# Mutating a minibinder against a nucleotidyltransferase domain protein

The target was the polymerase beta nucleotidyltransferase domain-containing protein from Candidatus Bathyarchaeota.

Target sequence: MNLEKLRRIVEKICSKANCVYAILFGSYANGKIKDYSDIDLAVYFSDVKNDYMDTALNLAFKLEEALGRKVDVIPLNIADSIIKYEVFTHGILLYCTNHTKYFDDHVNAIDEYLDFKPCFERFYRKNLREI

Starting minibinder: MRRFFRRFRDFDEEDEEEILKKVAENLSDYMVSFLEKNNGDLEDGLELFEEEVEQSSGRSKRIYEYTVELLEEKME

A model of the two together, with the target as the first chain:
């Protein structure tokens, strides 16, 4: 399945859900696509009354039905800064209804990551004993 | 898990400004693509990011400044 077909299906399904933007990441985004590769999607949802994890699972089921392969959906609303950095830096934006929100979130995720990067590395070195 | 920590360390050696410029490239490329698909003018995109520069500080302001520069280059 090529990227443009994936984009069209994601747009169709996300437009009927509470999705502000959706970003493809992981092996599919890096061009290492194999027939059996899972699709990893990070989604920022608009204000929902339910659990963001439940909302993400429901969207994943709808996408799996349409695409005929496994889809994992991560709700960006509750993702940590390391995941956000990976998604925004290496991902491919497939769907967006509010470009300013996407720009702000991208910029803020990088800023947050860079603020905490030195502290996280000090903790990591203490616990993993770098060579 | 170890692959994620290794990737985090790799960015520790990068110049912070290079990371900010990469973000600006992503924003600029997205805006150009969006405007082309919607028959928009690059000047409209430029105005949007110029407002973000005025309303931002620190790293965010520098990212938007780089984004403005990239868009101005594409208008030449």
């Amino acid at each position: 399945m090529n990227l443009e077909k994936l984009r069209r299906i994601v747009e169709k399904i996300c437009s009927k859900a509470n999705c502000v933007y959706a970003i493809l990441f992981g092996s599919y985004a890096n061009g290492k696509i194999k027939d059996y590769s899972d699709i990893d999607l990070a989604v920022y949802f608009s204000d929902v009354k339910n659990d963001y994890m439940d909302t993400a699972l429901n969207l994943a089921f709808k996408l799996e039905e349409a695409l005929g392969r496994k889809v994992d959906v991560i709700p960006l609303n509750i993702a940590d800064s390391i995941i956000k950095y990976e998604v925004f830096t290496h991902g491919i934006l497939l769907y967006c209804t509010n470009h300013t929100k996407y720009f702000d979130d991208h910029v803020n995720a990088i800023d947050e990551y860079l603020d905490f990067k030195p502290c996280f590395e000090r903790f990591y070195r203490k616990n993993l004993r770098e060579i | 898990m170890r692959r994620f920590f290794r990737r985090f360390r790799d960015f520790d050696e990068e110049d912070e400004e290079e990371i900010l410029k990469k973000v600006a490239e992503n924003l600029s490329d997205y805006m150009v693509s969006f405007l082309e698909k919607n028959n928009g003018d690059l000047e409209d995109g430029l105005e949007l990011f110029e407002e973000e520069v005025e309303q931002s500080s620190g790293r965010s302001k520098r990212i938007y400044e780089y984004t403005v520069e990239l868009l101005e280059e594409k208008m030449e």

All structures and outcomes here were computed rather than measured, so real binding may differ.

Step 1. The first variant carried R9I+F11L in helix 1 of the binder. R9 had grazed target Y124, while F11 had rested on target Y85 and made a backbone hydrogen bond to target K117. The variant was expected to bind on par with the starting design, which remained the current lead. I9 settled against target Y124, but L11 only brushed target Y85 and H90, so a gain and a loss may have cancelled.

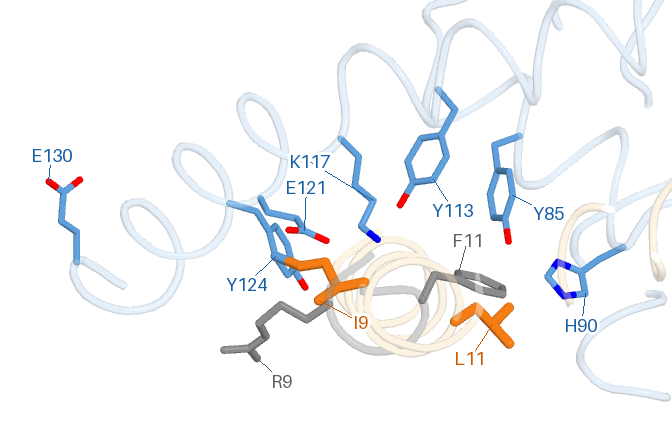
R9I+F11L, with old side chains in gray, new ones in orange, and target residues including Y85, H90, K117 and Y124 in blue. These views use one predicted model apiece and draw its polar contacts as dashes; the text counts only contacts that most of the models share.

Step 2. Y30F removed the hydroxyl from a helix 2 tyrosine that lay against target L93, H99 and F103 and hydrogen-bonded to H99. The model estimated that this diminished binding, and the mutation was dropped. The variant could not be placed reliably on the target. Losing the hydrogen bond may have mattered in this background, or the site may have preferred a polar tip.

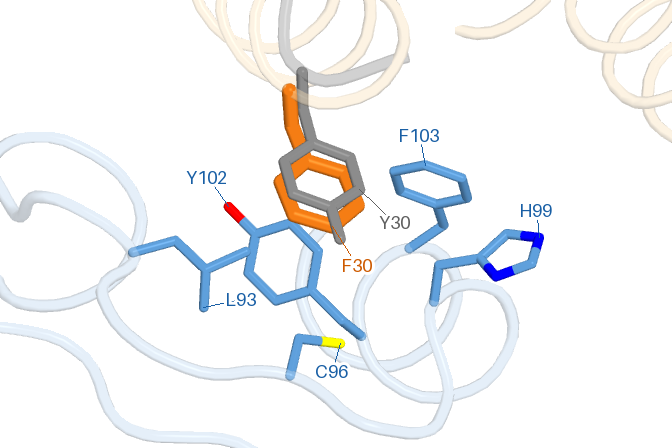
Y30F beside target L93, H99, Y102 and F103.

Step 3. I19V+L27K changed two helix 2 residues. I19 had lightly touched target Y85, I110 and L114, and L27 had sat against target F103 and H106. What the pair did, in the prediction, was sharply reduce binding, so it was discarded. No dependable bound arrangement emerged. Burying a lysine charge against target F103 was a plausible cause, although the shorter V19 could also have contributed.

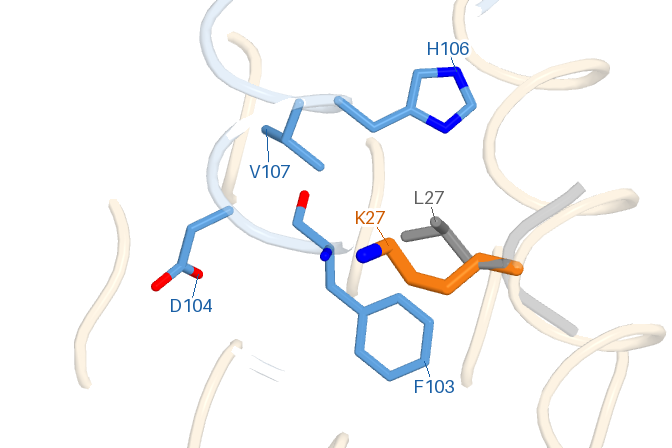
L27K near target F103, D104, H106 and V107, with the variant laid onto the earlier design's pose.

Step 4. F34H+F49W exchanged two aromatic binder residues: F34 in helix 2, which contacted target H99, and F49 in helix 3, which contacted target F103. The prediction flagged a possible large affinity loss, and the current lead stood. The new contacts were uncertain. Histidine is more polar than phenylalanine and tryptophan is bulkier, so either could have upset the packing.

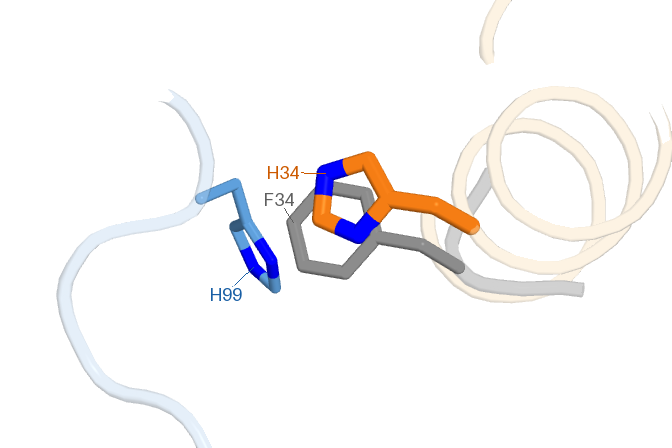
F34H next to target H99.

Step 5. R9F put an aromatic ring in place of the helix 1 arginine that skimmed target Y124. The variant was predicted to bind about as well as the current lead and was not kept. F9 lay against target I82 and F120, a chemically reasonable match, and the contacts did not explain why it brought no benefit.

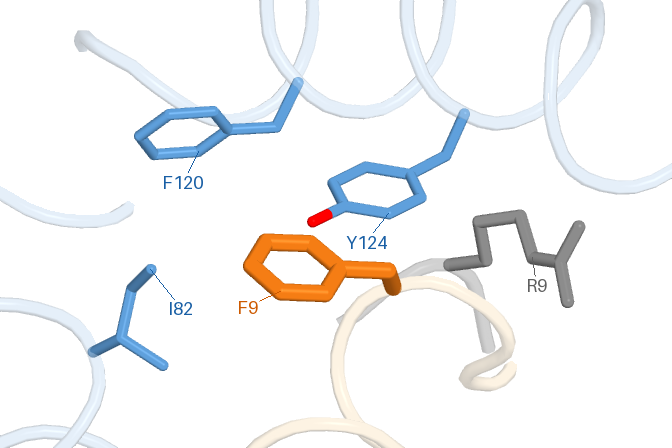
R9F with target I82, F120 and Y124, the old binder laid onto the new pose.

Step 6. I63Y replaced a helix 4 isoleucine that rested on target V107. The model estimated that binding fell steeply, and I63 stayed. There was no trustworthy complex to inspect, but a long, rigid tyrosine may not have fitted where a compact aliphatic side chain met the target helix.

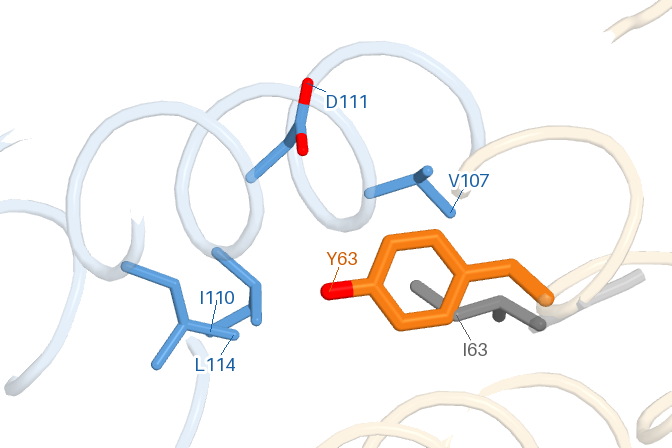
I63Y near target V107, I110, D111 and L114, with the variant superimposed on the earlier design's pose.

Step 7. N26Q added one methylene to a helix 2 side chain that leaned on target H106. What N26Q did was boost predicted binding, and the variant became the current lead. Q26 still lay against target H106 but now also hydrogen-bonded to it and to the backbone of target F88 and T89. The extra length probably brought the same amide chemistry within reach of these partners.

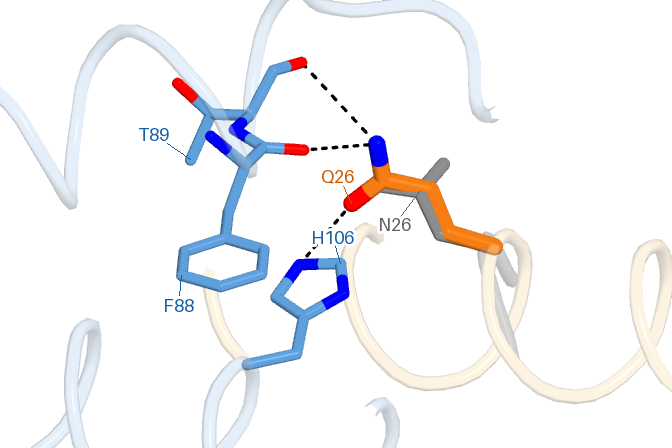
N26Q with target F88, T89 and H106.

Step 8. F34W+E52M altered the binder ring touching target H99 and a helix 3 glutamate that sat near the like charge of target D104. The prediction flagged a possible affinity gain, and both mutations joined the current lead. W34 packed against target H99 and hydrogen-bonded to it, while M52 met target T100 and F103. Binder Y30 regained a hydrogen bond to target H99, and binder Y64 gained packing and a backbone hydrogen bond with target F103. Both the indole and relief of charge repulsion could have helped, but neither mutation was tested alone.

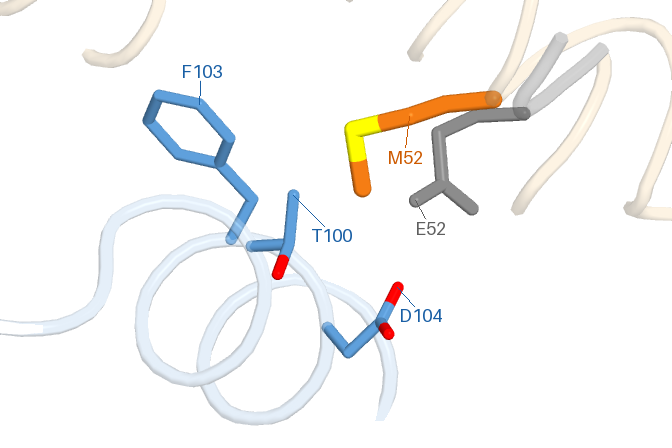
E52M beside target T100, F103 and D104.

Step 9. F8M+L20W changed binder F8, which lay on target Y113 and F120 from helix 1, and binder L20, which just reached target L114 from helix 2. The variant was expected to match the current lead in binding and was set aside. M8 contacted target Y124 instead, and W20 pressed more fully on target L114, apparently trading one set of hydrophobic contacts for another.

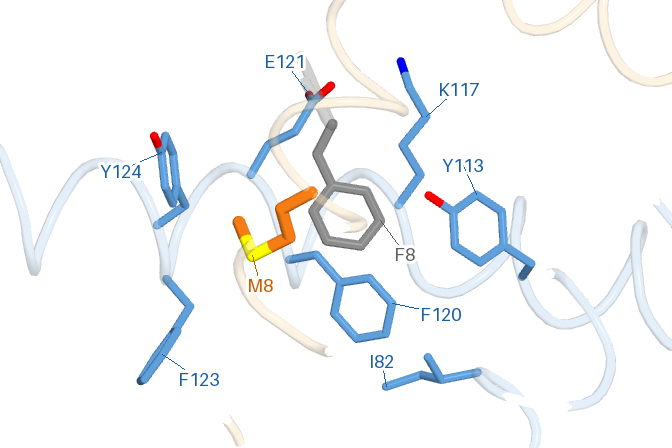
F8M among target residues including Y113, F120 and Y124.

Step 10. M52K placed a positive charge on the helix 3 position where methionine touched target T100 and F103. The model estimated that this boosted binding, and K52 was carried forward. It formed a salt bridge with target D104, although hydrogen bonds from binder Y30 and W34 to target H99, and from binder Y64 to the target F103 backbone, disappeared. The progression from acidic to neutral to basic suggested that complementing target D104 mattered more here than packing.

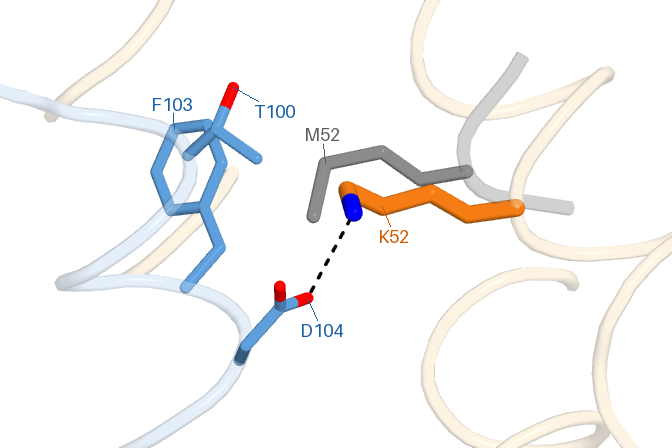
M52K beside target T100, F103 and D104.

Step 11. E14S+Y64D changed a binder loop residue with a backbone hydrogen bond to target K117, and a helix 4 tyrosine that hydrogen-bonded to target D104 and covered target V107. What the pair did was greatly reduce modelled binding, and it was rejected. S14 only grazed target K117, D64 had no stable partner, and binder V23 came away from target H106. Replacing a packed ring with an acid near target D104 seemed the likelier cause, though it was not isolated.

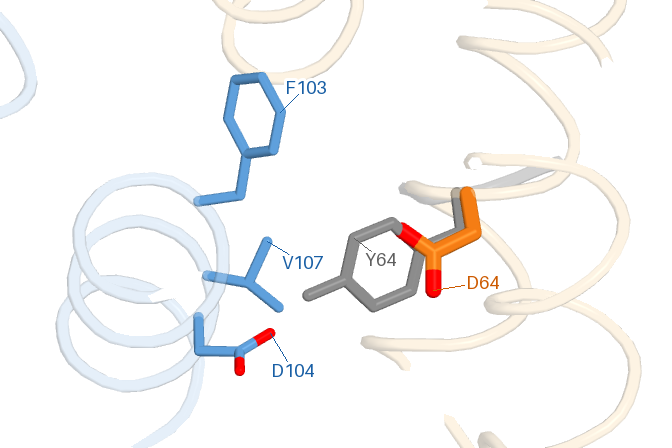
Y64D near target F103, D104 and V107.

Step 12. E16D shortened a helix 2 acid that lay against target L114. The prediction flagged it as possibly neutral for affinity, and E16 stayed. D16 kept that contact and added a salt bridge to target K117. Ion pairs exposed to water often yield little, which may have been the case here.

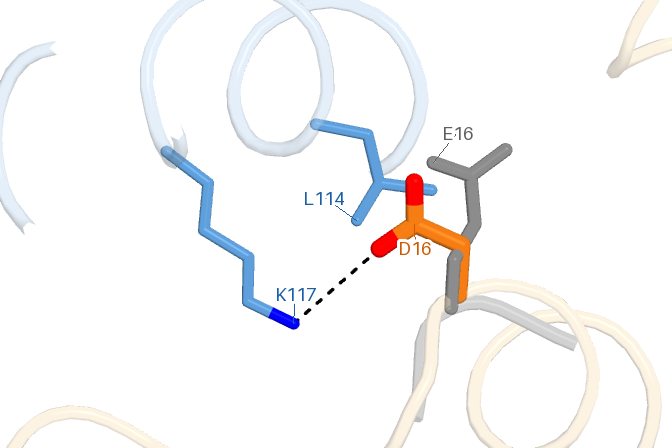
E16D with target L114 and K117.

Step 13. D12E lengthened a helix 1 acid that sat close to the negative charge of target E121. The variant was expected to bind much like the current lead and was not adopted. E12 made only glancing contact with target K117 and E121, so it probably offered little new attraction.

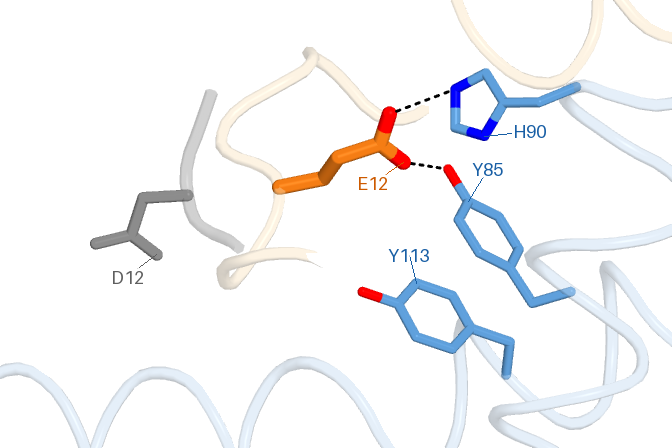
D12E with target Y85, H90 and Y113, the old binder laid onto the new pose.

Step 14. L48M+S60K changed a helix 3 leucine on target F103 and a helix 4 serine that barely reached target V107 and N108. The model estimated essentially unchanged binding, and neither mutation was kept. M48 touched target H99 and F103, while K60 lay along target V107, N108 and D111 and hydrogen-bonded to N108. Binder R59 lost its packing on target D111, so the lysine may partly have displaced an existing contact.

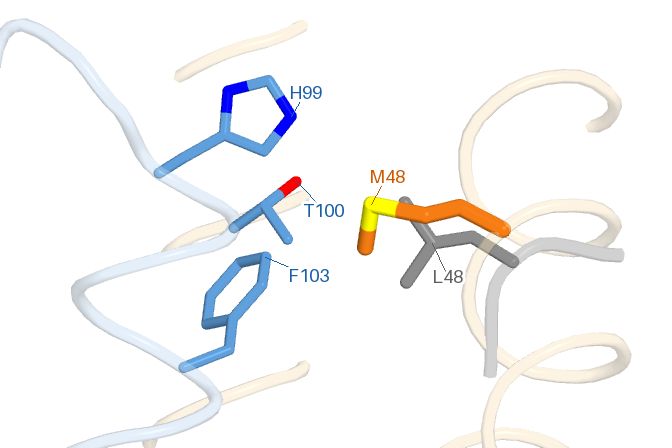
L48M near target H99, T100 and F103.

Step 15. Y30E+M31A replaced neighbours in helix 2. Y30 had contacted target L93, H99 and F103, and M31 had rested on target F103. What the pair did was strengthen predicted binding, making this the current lead. E30 lay against target L93, Y102 and F103, and A31 only brushed F103. Binder W34 gained contact with target F103, while binder V23 lost its packing on target H106. The smaller residues may have made room for the tryptophan, though their separate effects were unknown. Unlike the phenylalanine of step 2, glutamate kept a polar tip, and the tyrosine's hydrogen bond had already gone.

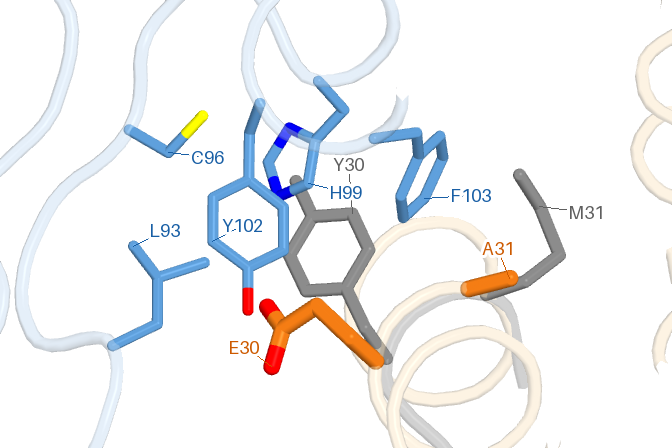
Y30E+M31A with target L93, H99, Y102 and F103.

Step 16. K22Y+L27I altered helix 2 at K22, which had no lasting target contact, and at L27, which sat on target F103 and H106. The prediction flagged a possible draw for affinity, and the current lead was retained. Y22 grazed target T89, and I27 kept the leucine's partners. Binder A31 and L48 gained packing on target F103 and T100, respectively. Together with step 3, this suggested that position 27 needed hydrophobic character more than an exact shape.

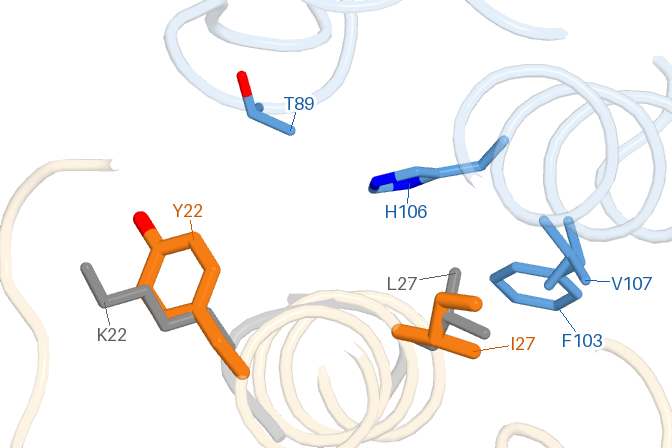
K22Y+L27I near target T89, F103, H106 and V107.

Step 17. Q26I+F49Q replaced the binder glutamine that hydrogen-bonded to target F88, T89 and H106, and the helix 3 ring on target F103. The variant was expected to bind far more weakly than the current lead and was discarded. I26 touched target H106 without the hydrogen bonds, Q49 scarcely reached target F103, and binder L48 lost its hold on that ring. New packing by binder V23 and A31 did not compensate. Either the lost polar network or the thinner cover on target F103 could have been responsible.

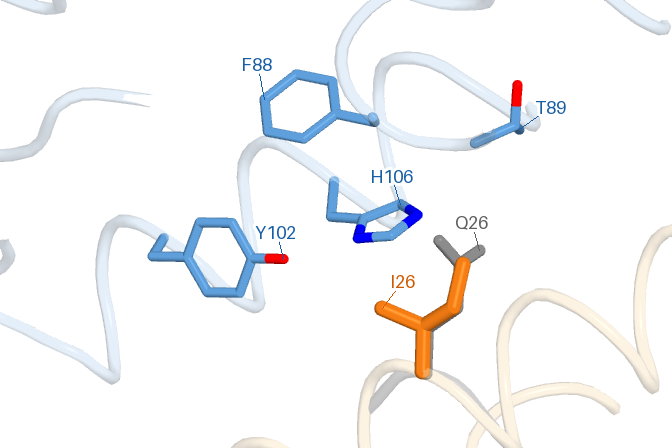
Q26I with target F88, T89, Y102 and H106.

The best design came from step 15 and carried N26Q+Y30E+M31A+F34W+E52K relative to the start. It was predicted to bind far better than the starting design, with a confidently modelled interface.

Final minibinder: MRRFFRRFRDFDEEDEEEILKKVAEQLSDEAVSWLEKNNGDLEDGLELFEEKVEQSSGRSKRIYEYTVELLEEKME

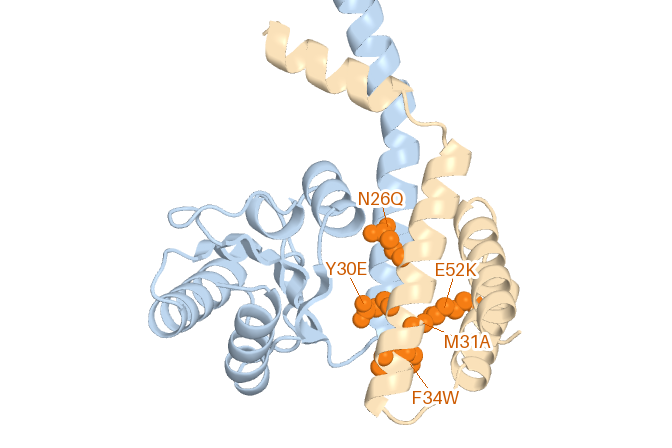
The final complex, with the target in pale blue, the binder in pale orange and side chains that differ from the start as orange spheres.

The predictions favored hydrophobic cover around target F103, supplied by binder L27, W34, L48 and F49, with E30 alongside and a small A31. W34 also hydrogen-bonded to target H99 in the final model. Further along that target helix, they favored a compact I63 and an aromatic Y64 on target V107. The preferred polar residues were glutamine at binder position 26, reaching target H106 and the F88 and T89 backbone, and lysine at position 52, opposite target D104. Binder R59 formed salt bridges with target D111 and D115 but was never varied.

The predictions argued against a bulky ring at binder position 63 and, in the starting background, phenylalanine at 30. On the evidence of paired mutations only, they also disfavored lysine at 27, isoleucine at 26, histidine at 34, aspartate at 64, and tryptophan or glutamine at 49. Mutations in helix 1 and early helix 2, on their own, left predicted binding about where it was.